The target is a 4Fe-4S ferredoxin from the Methanobacteriaceae, or possibly one domain of that protein. Its binding site combines helices, loops and a short stretch of strand, and presents both charged and nonpolar side chains.

Target sequence: MKCENVIRNVIETECEDYYLGMVDLSRVENSIIEKYGSLIDEYPRAISIGITLPYMIPDELSRTKKQPYDVTNCQLKSITSHLSRLIEQEGYQALAMPKARKMNDASDISFHEVVAHLADLGEIEKNLLVTPEVGSKVNWGTILTNAPI

Starting antibody Fv: VH: DVQLQESGPSLVKPSQTLSLTCSVTGDSITSDQWSWIRKFPGNRLEYMGFVSHDGSTFYNPSLKSRISITRDTSKNQYYLDLNSVTTEDTATYYCANDDTGYWGQGTLVTVSA VL: DIVLTQSPATLSVTPGNSVSLSCRASQSVKLFLHWYQQKSHESPRLLIKYADELESGIPSRFSGSGSGTDFTLSINSVETEDFGMYFCQQVFTQPYTFGGGTKLEIK

Here is the predicted structure of the unmutated complex.
Amino acid sequence: MKCENVIRNVIETECEDYYLGMVDLSRVENSIIEKYGSLIDEYPRAISIGITLPYMIPDELSRTKKQPYDVTNCQLKSITSHLSRLIEQEGYQALAMPKARKMNDASDISFHEVVAHLADLGEIEKNLLVTPEVGSKVNWGTILTNAPI
Amino acid sequence: DVQLQESGPSLVKPSQTLSLTCSVTGDSITSDQWSWIRKFPGNRLEYMGFVSHDGSTFYNPSLKSRISITRDTSKNQYYLDLNSVTTEDTATYYCANDDTGYWGQGTLVTVSA
Amino acid sequence: DIVLTQSPATLSVTPGNSVSLSCRASQSVKLFLHWYQQKSHESPRLLIKYADELESGIPSRFSGSGSGTDFTLSINSVETEDFGMYFCQQVFTQPYTFGGGTKLEIK
Repeated sequence: MKCENVIRNVIETECEDYYLGMVDLSRVENSIIEKYGSLIDEYPRAISIGITLPYMIPDELSRTKKQPYDVTNCQLKSITSHLSRLIEQEGYQALAMPKARKMNDASDISFHEVVAHLADLGEIEKNLLVTPEVGSKVNWGTILTNAPI
Repeated sequence: DVQLQESGPSLVKPSQTLSLTCSVTGDSITSDQWSWIRKFPGNRLEYMGFVSHDGSTFYNPSLKSRISITRDTSKNQYYLDLNSVTTEDTATYYCANDDTGYWGQGTLVTVSA
Repeated sequence: DIVLTQSPATLSVTPGNSVSLSCRASQSVKLFLHWYQQKSHESPRLLIKYADELESGIPSRFSGSGSGTDFTLSINSVETEDFGMYFCQQVFTQPYTFGGGTKLEIK
């Protein structure tokens, strides 16, 4: 689809190894999604983006003891900010969901991982989202939107 | 652990430029969003602006183009310049990481003739 | 700019009692509201992110609730180290803004 190509072009300015999926959350019955019910009412569709975690940190960042998760957070923030602006330029609303610590309920799995699962990007195994290619070594982000996808 | 440390003059004369440095250790300023925030006498806090991981900036419109925030990634430092100060700019100035919620210790800057 | 109104301005409490601090926004900030504590001569300390997420290292007697325009910081069984200033901050839209603060003082 033409919209998907634009999304992929944005992601590819930051990384080569990624996951992209889209899902309509308006009809989903899931306890973690339901905690965000009022947001889902306003922004019923999601774009799920996963950045694969590198095994090594680039040499320039090693001095700061930056972990792979922290490096990919920068990429996700840049990507989700850029995509949100593009969605808004098309006359829709977008909300980049924060990388908050986690939603502590009866599950260790995060909102972002649940959305990725619902977008068919992986399977939940022992409260982790597992992909065929890299297992659980993915940093997930989510944009909520009212744009048609 | 992440530490932020403000440095610069504690006294600035009216009409001059207030210049402050934030030195960051334990984290890279090429990640996250790095801000300047000031606390006026009377406990009012004002968000002044930020420089982001990619060098993009935001400035609070209340500062009317008097503000500039820049960075030097090789020194892992970012800077505040506030032009044409008046006594109303007397405040404690903090640098902060907007993503982690860590703030520096703050530095009091007095604007006085 | 989104105005955050904190009440009460001052709250006197005997240690061991529980309190609630209010922050009200002039328009919806969704869940994008943080709570900070600032003691005399210290920098602000993040307590709660995104309305209800307790920051690592913060005692569990602190909790946050609310969404939209009405937010509450609760402290269950106040301890002497808890008194100081408390600020809410919205992080929904720039410029980010802070409430005027609530002073929590020992009775």

Residues marked H: or L: belong to the antibody's heavy or light chain, and unmarked residues belong to the target. Numbering runs sequentially along each chain and follows no antibody scheme. All structures and binding effects here are model predictions, so experiments could show something different.

In the starting complex, the heavy chain makes polar contacts: H:Asp27 and H:Ser31 meet Lys66, and H:Asp99 pairs with Lys77. The light chain lies against Tyr36, Leu39, Leu95 and Pro98, and forms a salt bridge from L:Lys30 to Glu42.

We begin with H:S31N in CDR-H1, where the serine hydrogen bonds to Lys66 in a target loop. The variant is predicted to perform better against the target than the starting design, and becomes the best design so far. The asparagine only grazes Lys66, Asp70 and Cys74, and the salt bridge from H:Asp27 to Lys66 disappears. These contacts do not explain the gain.

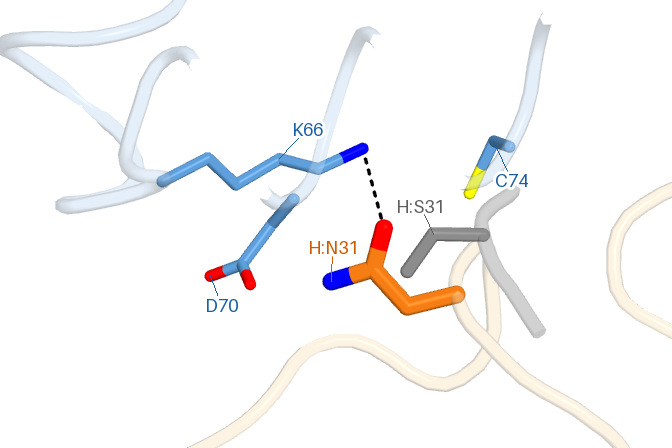
H:S31N near Lys66, Asp70 and Cys74, with the old side chain in gray, the new one in orange and target residues in blue. Each close-up shows one of several predicted models, with close polar atoms joined by dashes; only those that persist from model to model count as bonds in the text.

H:H53F changes a CDR-H2 histidine that rests against Cys74 and hydrogen bonds to Ser78, both helical residues. In this variant the modelled interaction is strengthened, and the mutation is carried forward. Phenylalanine gives up the hydrogen bond but covers Cys74 and Lys77, while H:Asn31 settles against Asp70. A nonpolar ring probably suits the cysteine and the hydrocarbon stem of the lysine.

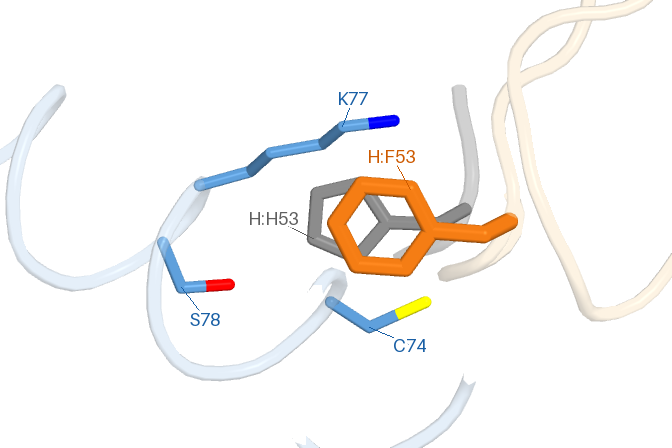
H:H53F with Cys74, Lys77 and Ser78.

L:L31Y replaces a CDR-L1 leucine that touches the helical Tyr36. Predicted affinity goes down sharply, so leucine stays. No reliable placement on the target emerges, which leaves the cause uncertain. One possibility is that this largely nonpolar patch has no room or partner for the tyrosine hydroxyl.

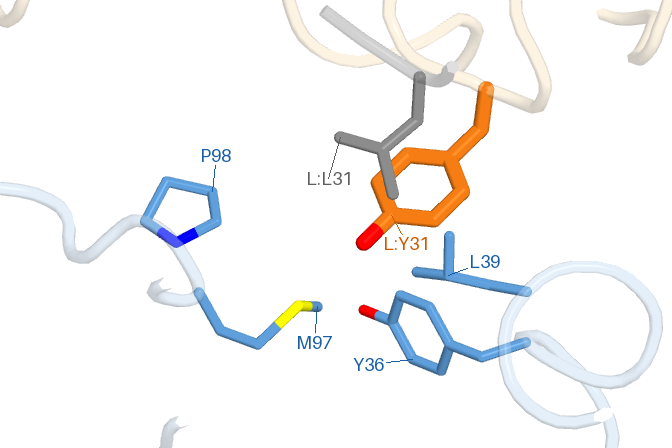
L:L31Y with Tyr36, Leu39, Met97 and Pro98.

In the best design so far, H:Asp32 of CDR-H1 forms salt bridges with Lys77 and Arg101, and also lies against the arginine. The mutation H:D32Y greatly weakens predicted binding and is dropped. The antibody shifts, and the tyrosine contacts and hydrogen bonds to Asp70. Arg101 loses H:Asp27 and H:Thr100, pairing instead with L:Glu55, close to the like charge of L:Lys49. Removing the carboxylate seems to unsettle the whole arrangement around this arginine.

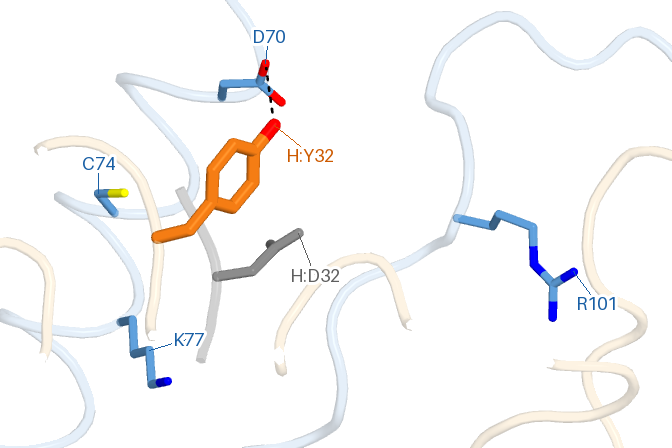
H:D32Y with Asp70, Cys74, Lys77 and Arg101.

The H:T100S variant removes a methyl group from a CDR-H3 threonine that sits against Arg101. It is predicted to be a much weaker binder than the best design so far, and threonine is retained. The complex cannot be modelled with confidence. Since serine keeps the hydroxyl, the methyl may matter, either by supporting the arginine or by shaping the antibody loop.

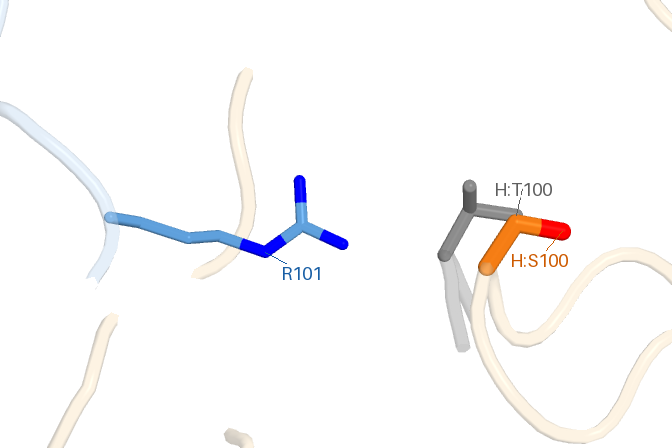
H:T100S beside Arg101.

H:D27W puts tryptophan in place of a CDR-H1 aspartate that by now forms a salt bridge with Arg101. Compared with the best design so far, computed binding is far weaker, and the aspartate stays. The variant finds no dependable binding position. Lost charge pairing is a plausible cause, though the added bulk could also contribute.

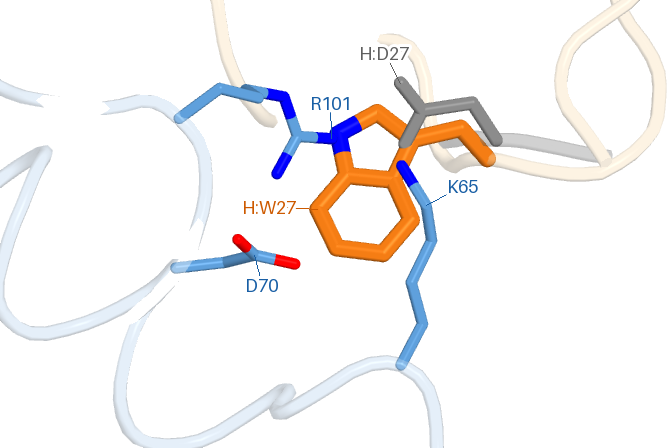
H:D27W, overlaid on the earlier design's pose, with Lys65, Asp70 and Arg101.

L:K30R alters a CDR-L1 lysine that lies along Leu39 and Tyr43 and ends in a salt bridge to Glu42. This variant is predicted to perform far worse against the target and is set aside. Its placement is uncertain even though the positive charge is preserved. Perhaps the slender lysine fits where the broad, flat guanidinium group of arginine cannot.

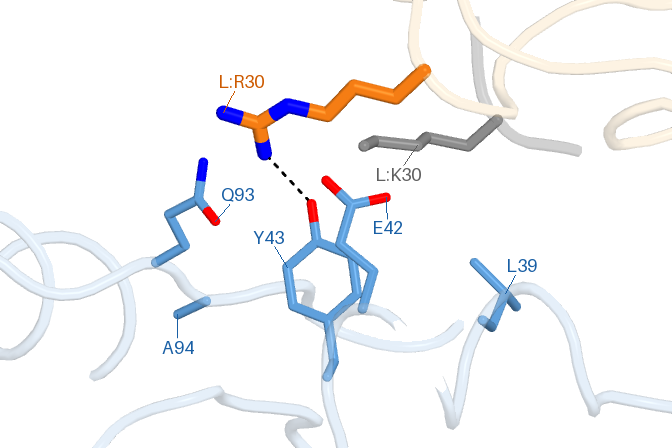
L:K30R with Leu39, Glu42, Tyr43, Gln93 and Ala94.

L:L31F returns to the leucine that touches Tyr36. The predicted interaction is strengthened, and this becomes the best design so far. Phenylalanine keeps Tyr36 and also reaches Leu39, Met97 and Pro98, spanning a helix and a loop. It likely fills this hydrophobic patch more completely than leucine. It also differs from tyrosine only by the hydroxyl, which points to that group as the trouble in L:L31Y.

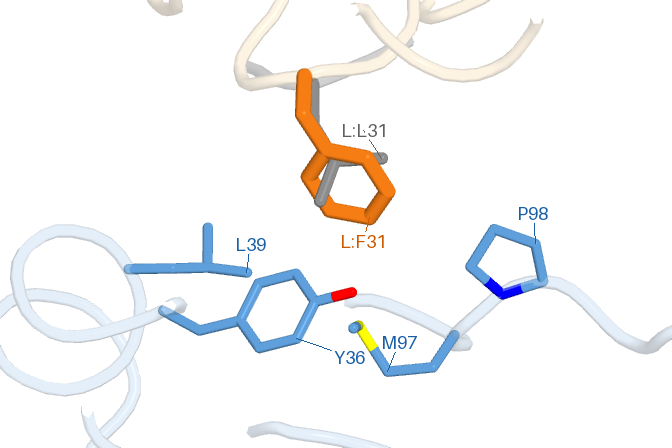
L:L31F with Tyr36, Leu39, Met97 and Pro98.

H:D99Y replaces the CDR-H3 aspartate that pairs with Lys77. Predicted affinity drops steeply, and the mutation is not kept. The modelling yields no trustworthy complex. A large neutral ring cannot form the salt bridge, and it may also crowd this part of the interface.

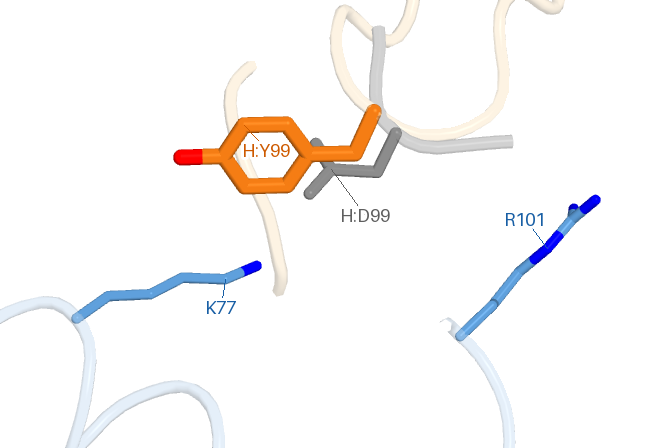
H:D99Y with Lys77 and Arg101.

H:F53D puts a carboxylate where the CDR-H2 ring covers Cys74 and Lys77. It greatly weakens predicted binding, so phenylalanine remains. The antibody has no well-defined position on the target. An acid near a lysine might look attractive, but Lys77 already has H:Asp32 and H:Asp99 as partners, and nonpolar cover is probably worth more here.

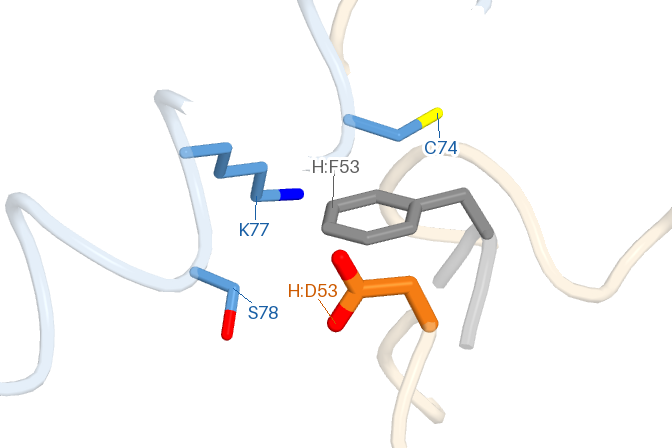
H:F53D with Cys74, Lys77 and Ser78.

The H:D32W variant is built from the best design so far by replacing the aspartate that links Lys77 and Arg101. It is predicted to be much the weaker binder and is discarded. Tryptophan merely brushes Asp70 and Cys74. H:Phe53 gains contact with Ser78, but H:Asn31 leaves Asp70 and L:Asp52 loses its salt bridge to Lys35. As with tyrosine, aromatic surface appears to be a poor substitute for the charge.

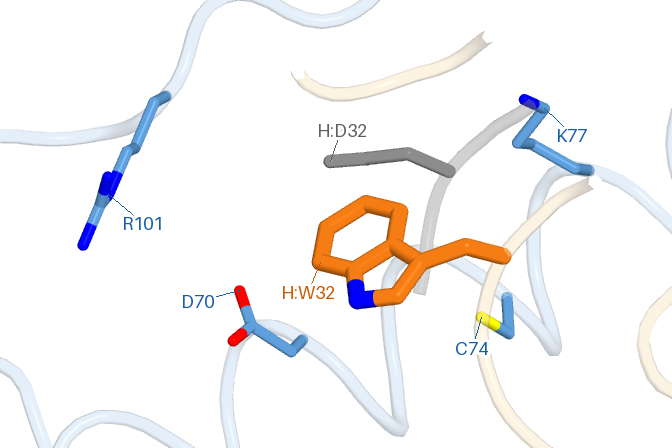
H:D32W with Asp70, Cys74, Lys77 and Arg101.

L:D52E lengthens the CDR-L2 aspartate that pairs with the helical Lys35 by one methylene group. Against the best design so far, modelled binding is weaker, and aspartate is kept. The glutamate makes no consistent contact with the target. Its charge is the same, so the longer, more flexible chain presumably holds the carboxylate less well in place.

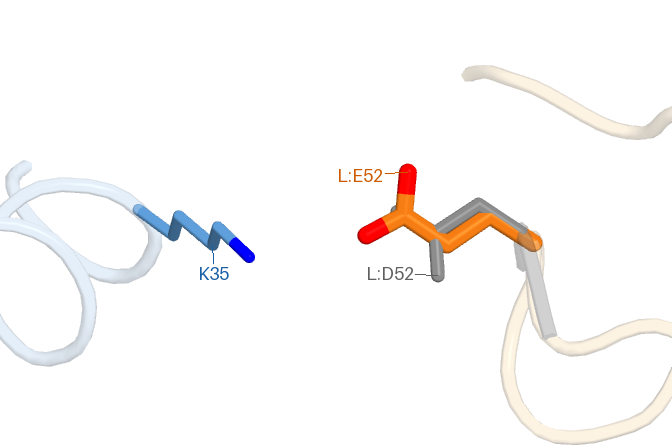
L:D52E beside Lys35.

H:D32N turns the carboxylate between Lys77 and Arg101 into a neutral amide of nearly the same shape. The variant is predicted to perform far worse against the target, and the aspartate again stays. Asparagine has only a glancing contact with Lys77, and H:Thr100 no longer rests against Arg101. Bulk cannot account for this result, so the missing negative charge is the likeliest common cause for all the mutations at this position.

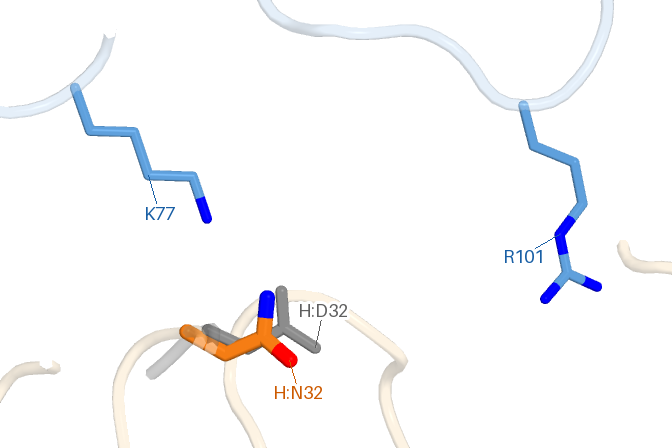
H:D32N with Lys77 and Arg101.

L:F31W enlarges the ring that contacts Tyr36, Leu39, Met97 and Pro98. The computed interaction is greatly weakened, and phenylalanine is retained. No convincing bound arrangement is found. Tryptophan, like tyrosine, is both larger than phenylalanine and carries a polar group, so either crowding or polarity could be responsible.

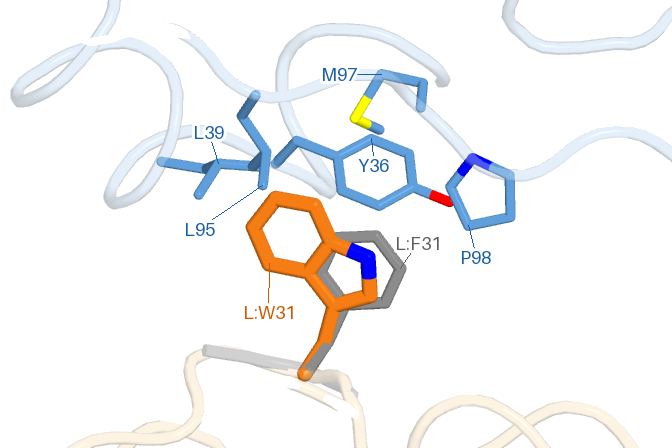
L:F31W, overlaid on the earlier design's pose, with Tyr36, Leu39, Leu95, Met97 and Pro98.

H:F53Y adds a hydroxyl to the ring lying on Cys74 and Lys77. Predicted affinity goes down by a large margin, and the mutation is dropped. Tyrosine keeps Cys74 but loses Lys77, and across the interface L:Phe31 loses Tyr36. The hydroxyl may displace the ring enough to disturb how the antibody sits. Histidine, aspartate and tyrosine all fare worse than phenylalanine here, which suggests a preference for a wholly nonpolar side chain.

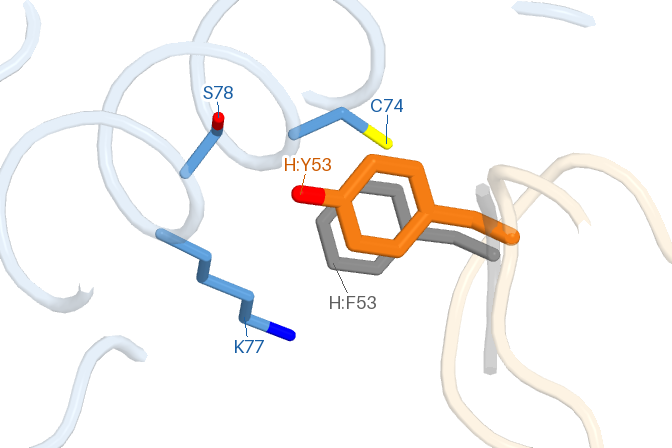
H:F53Y with Cys74, Lys77 and Ser78.

L:Y50H changes a CDR-L2 tyrosine that lies against Pro98. It greatly weakens predicted binding, so tyrosine stays. Histidine still touches Pro98, and the contacts alone do not account for the loss. Its smaller, more polar ring may simply be a poorer surface for proline.

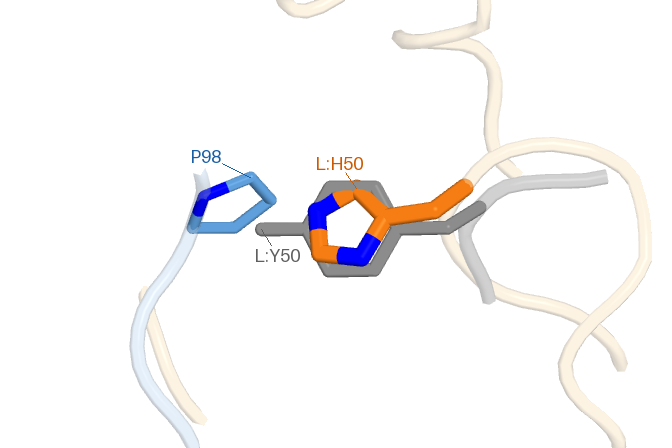
L:Y50H beside Pro98.

The best design overall combines H:S31N, H:H53F and L:L31F. It is predicted to bind far better than the starting antibody, and its interface is modelled with confidence. In this complex H:Asn31 contacts Asp70 and joins H:Thr30 in hydrogen bonding to Lys66.

Final sequence: VH: DVQLQESGPSLVKPSQTLSLTCSVTGDSITNDQWSWIRKFPGNRLEYMGFVSFDGSTFYNPSLKSRISITRDTSKNQYYLDLNSVTTEDTATYYCANDDTGYWGQGTLVTVSA VL: DIVLTQSPATLSVTPGNSVSLSCRASQSVKFFLHWYQQKSHESPRLLIKYADELESGIPSRFSGSGSGTDFTLSINSVETEDFGMYFCQQVFTQPYTFGGGTKLEIK

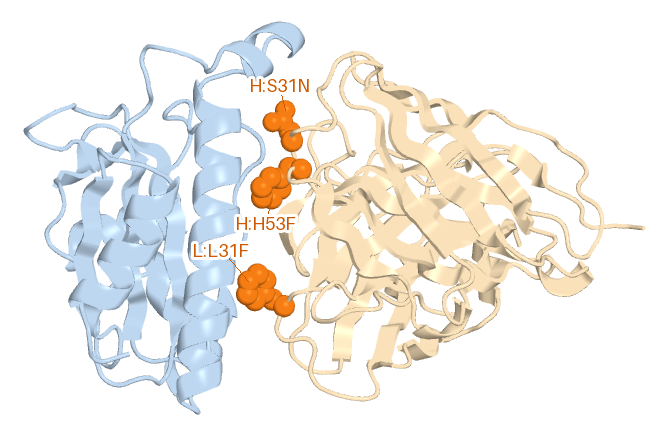
The whole final complex, with the target in pale blue, the antibody in pale orange and the side chains that differ from the start as orange spheres.

For this target, the predictions favor acidic side chains around Lys77 and Arg101. H:Asp32 pairs with both and has the strongest support, since even asparagine cannot stand in for it. H:Asp27 and H:Asp99 complete the network, and H:Thr100 lies against the arginine. Elsewhere, the preferred charge partners are lysine at L:30 for Glu42 and aspartate at L:52 for Lys35, while asparagine is favored over serine at H:31.

On the nonpolar surfaces, the predictions favor phenylalanine at H:53, over Cys74 and the stem of Lys77, and at L:31, against Tyr36, Leu39, Met97 and Pro98. L:Tyr50 covers Pro98, as does the untested L:Phe32, which also contacts Leu95. The changes to avoid, by these predictions, are neutralizing the heavy-chain aspartates at the interface and adding polarity or bulk to the phenylalanines at H:53 and L:31. Seemingly conservative swaps also call for caution, because lysine to arginine, aspartate to glutamate and threonine to serine each lower predicted affinity where they are tried.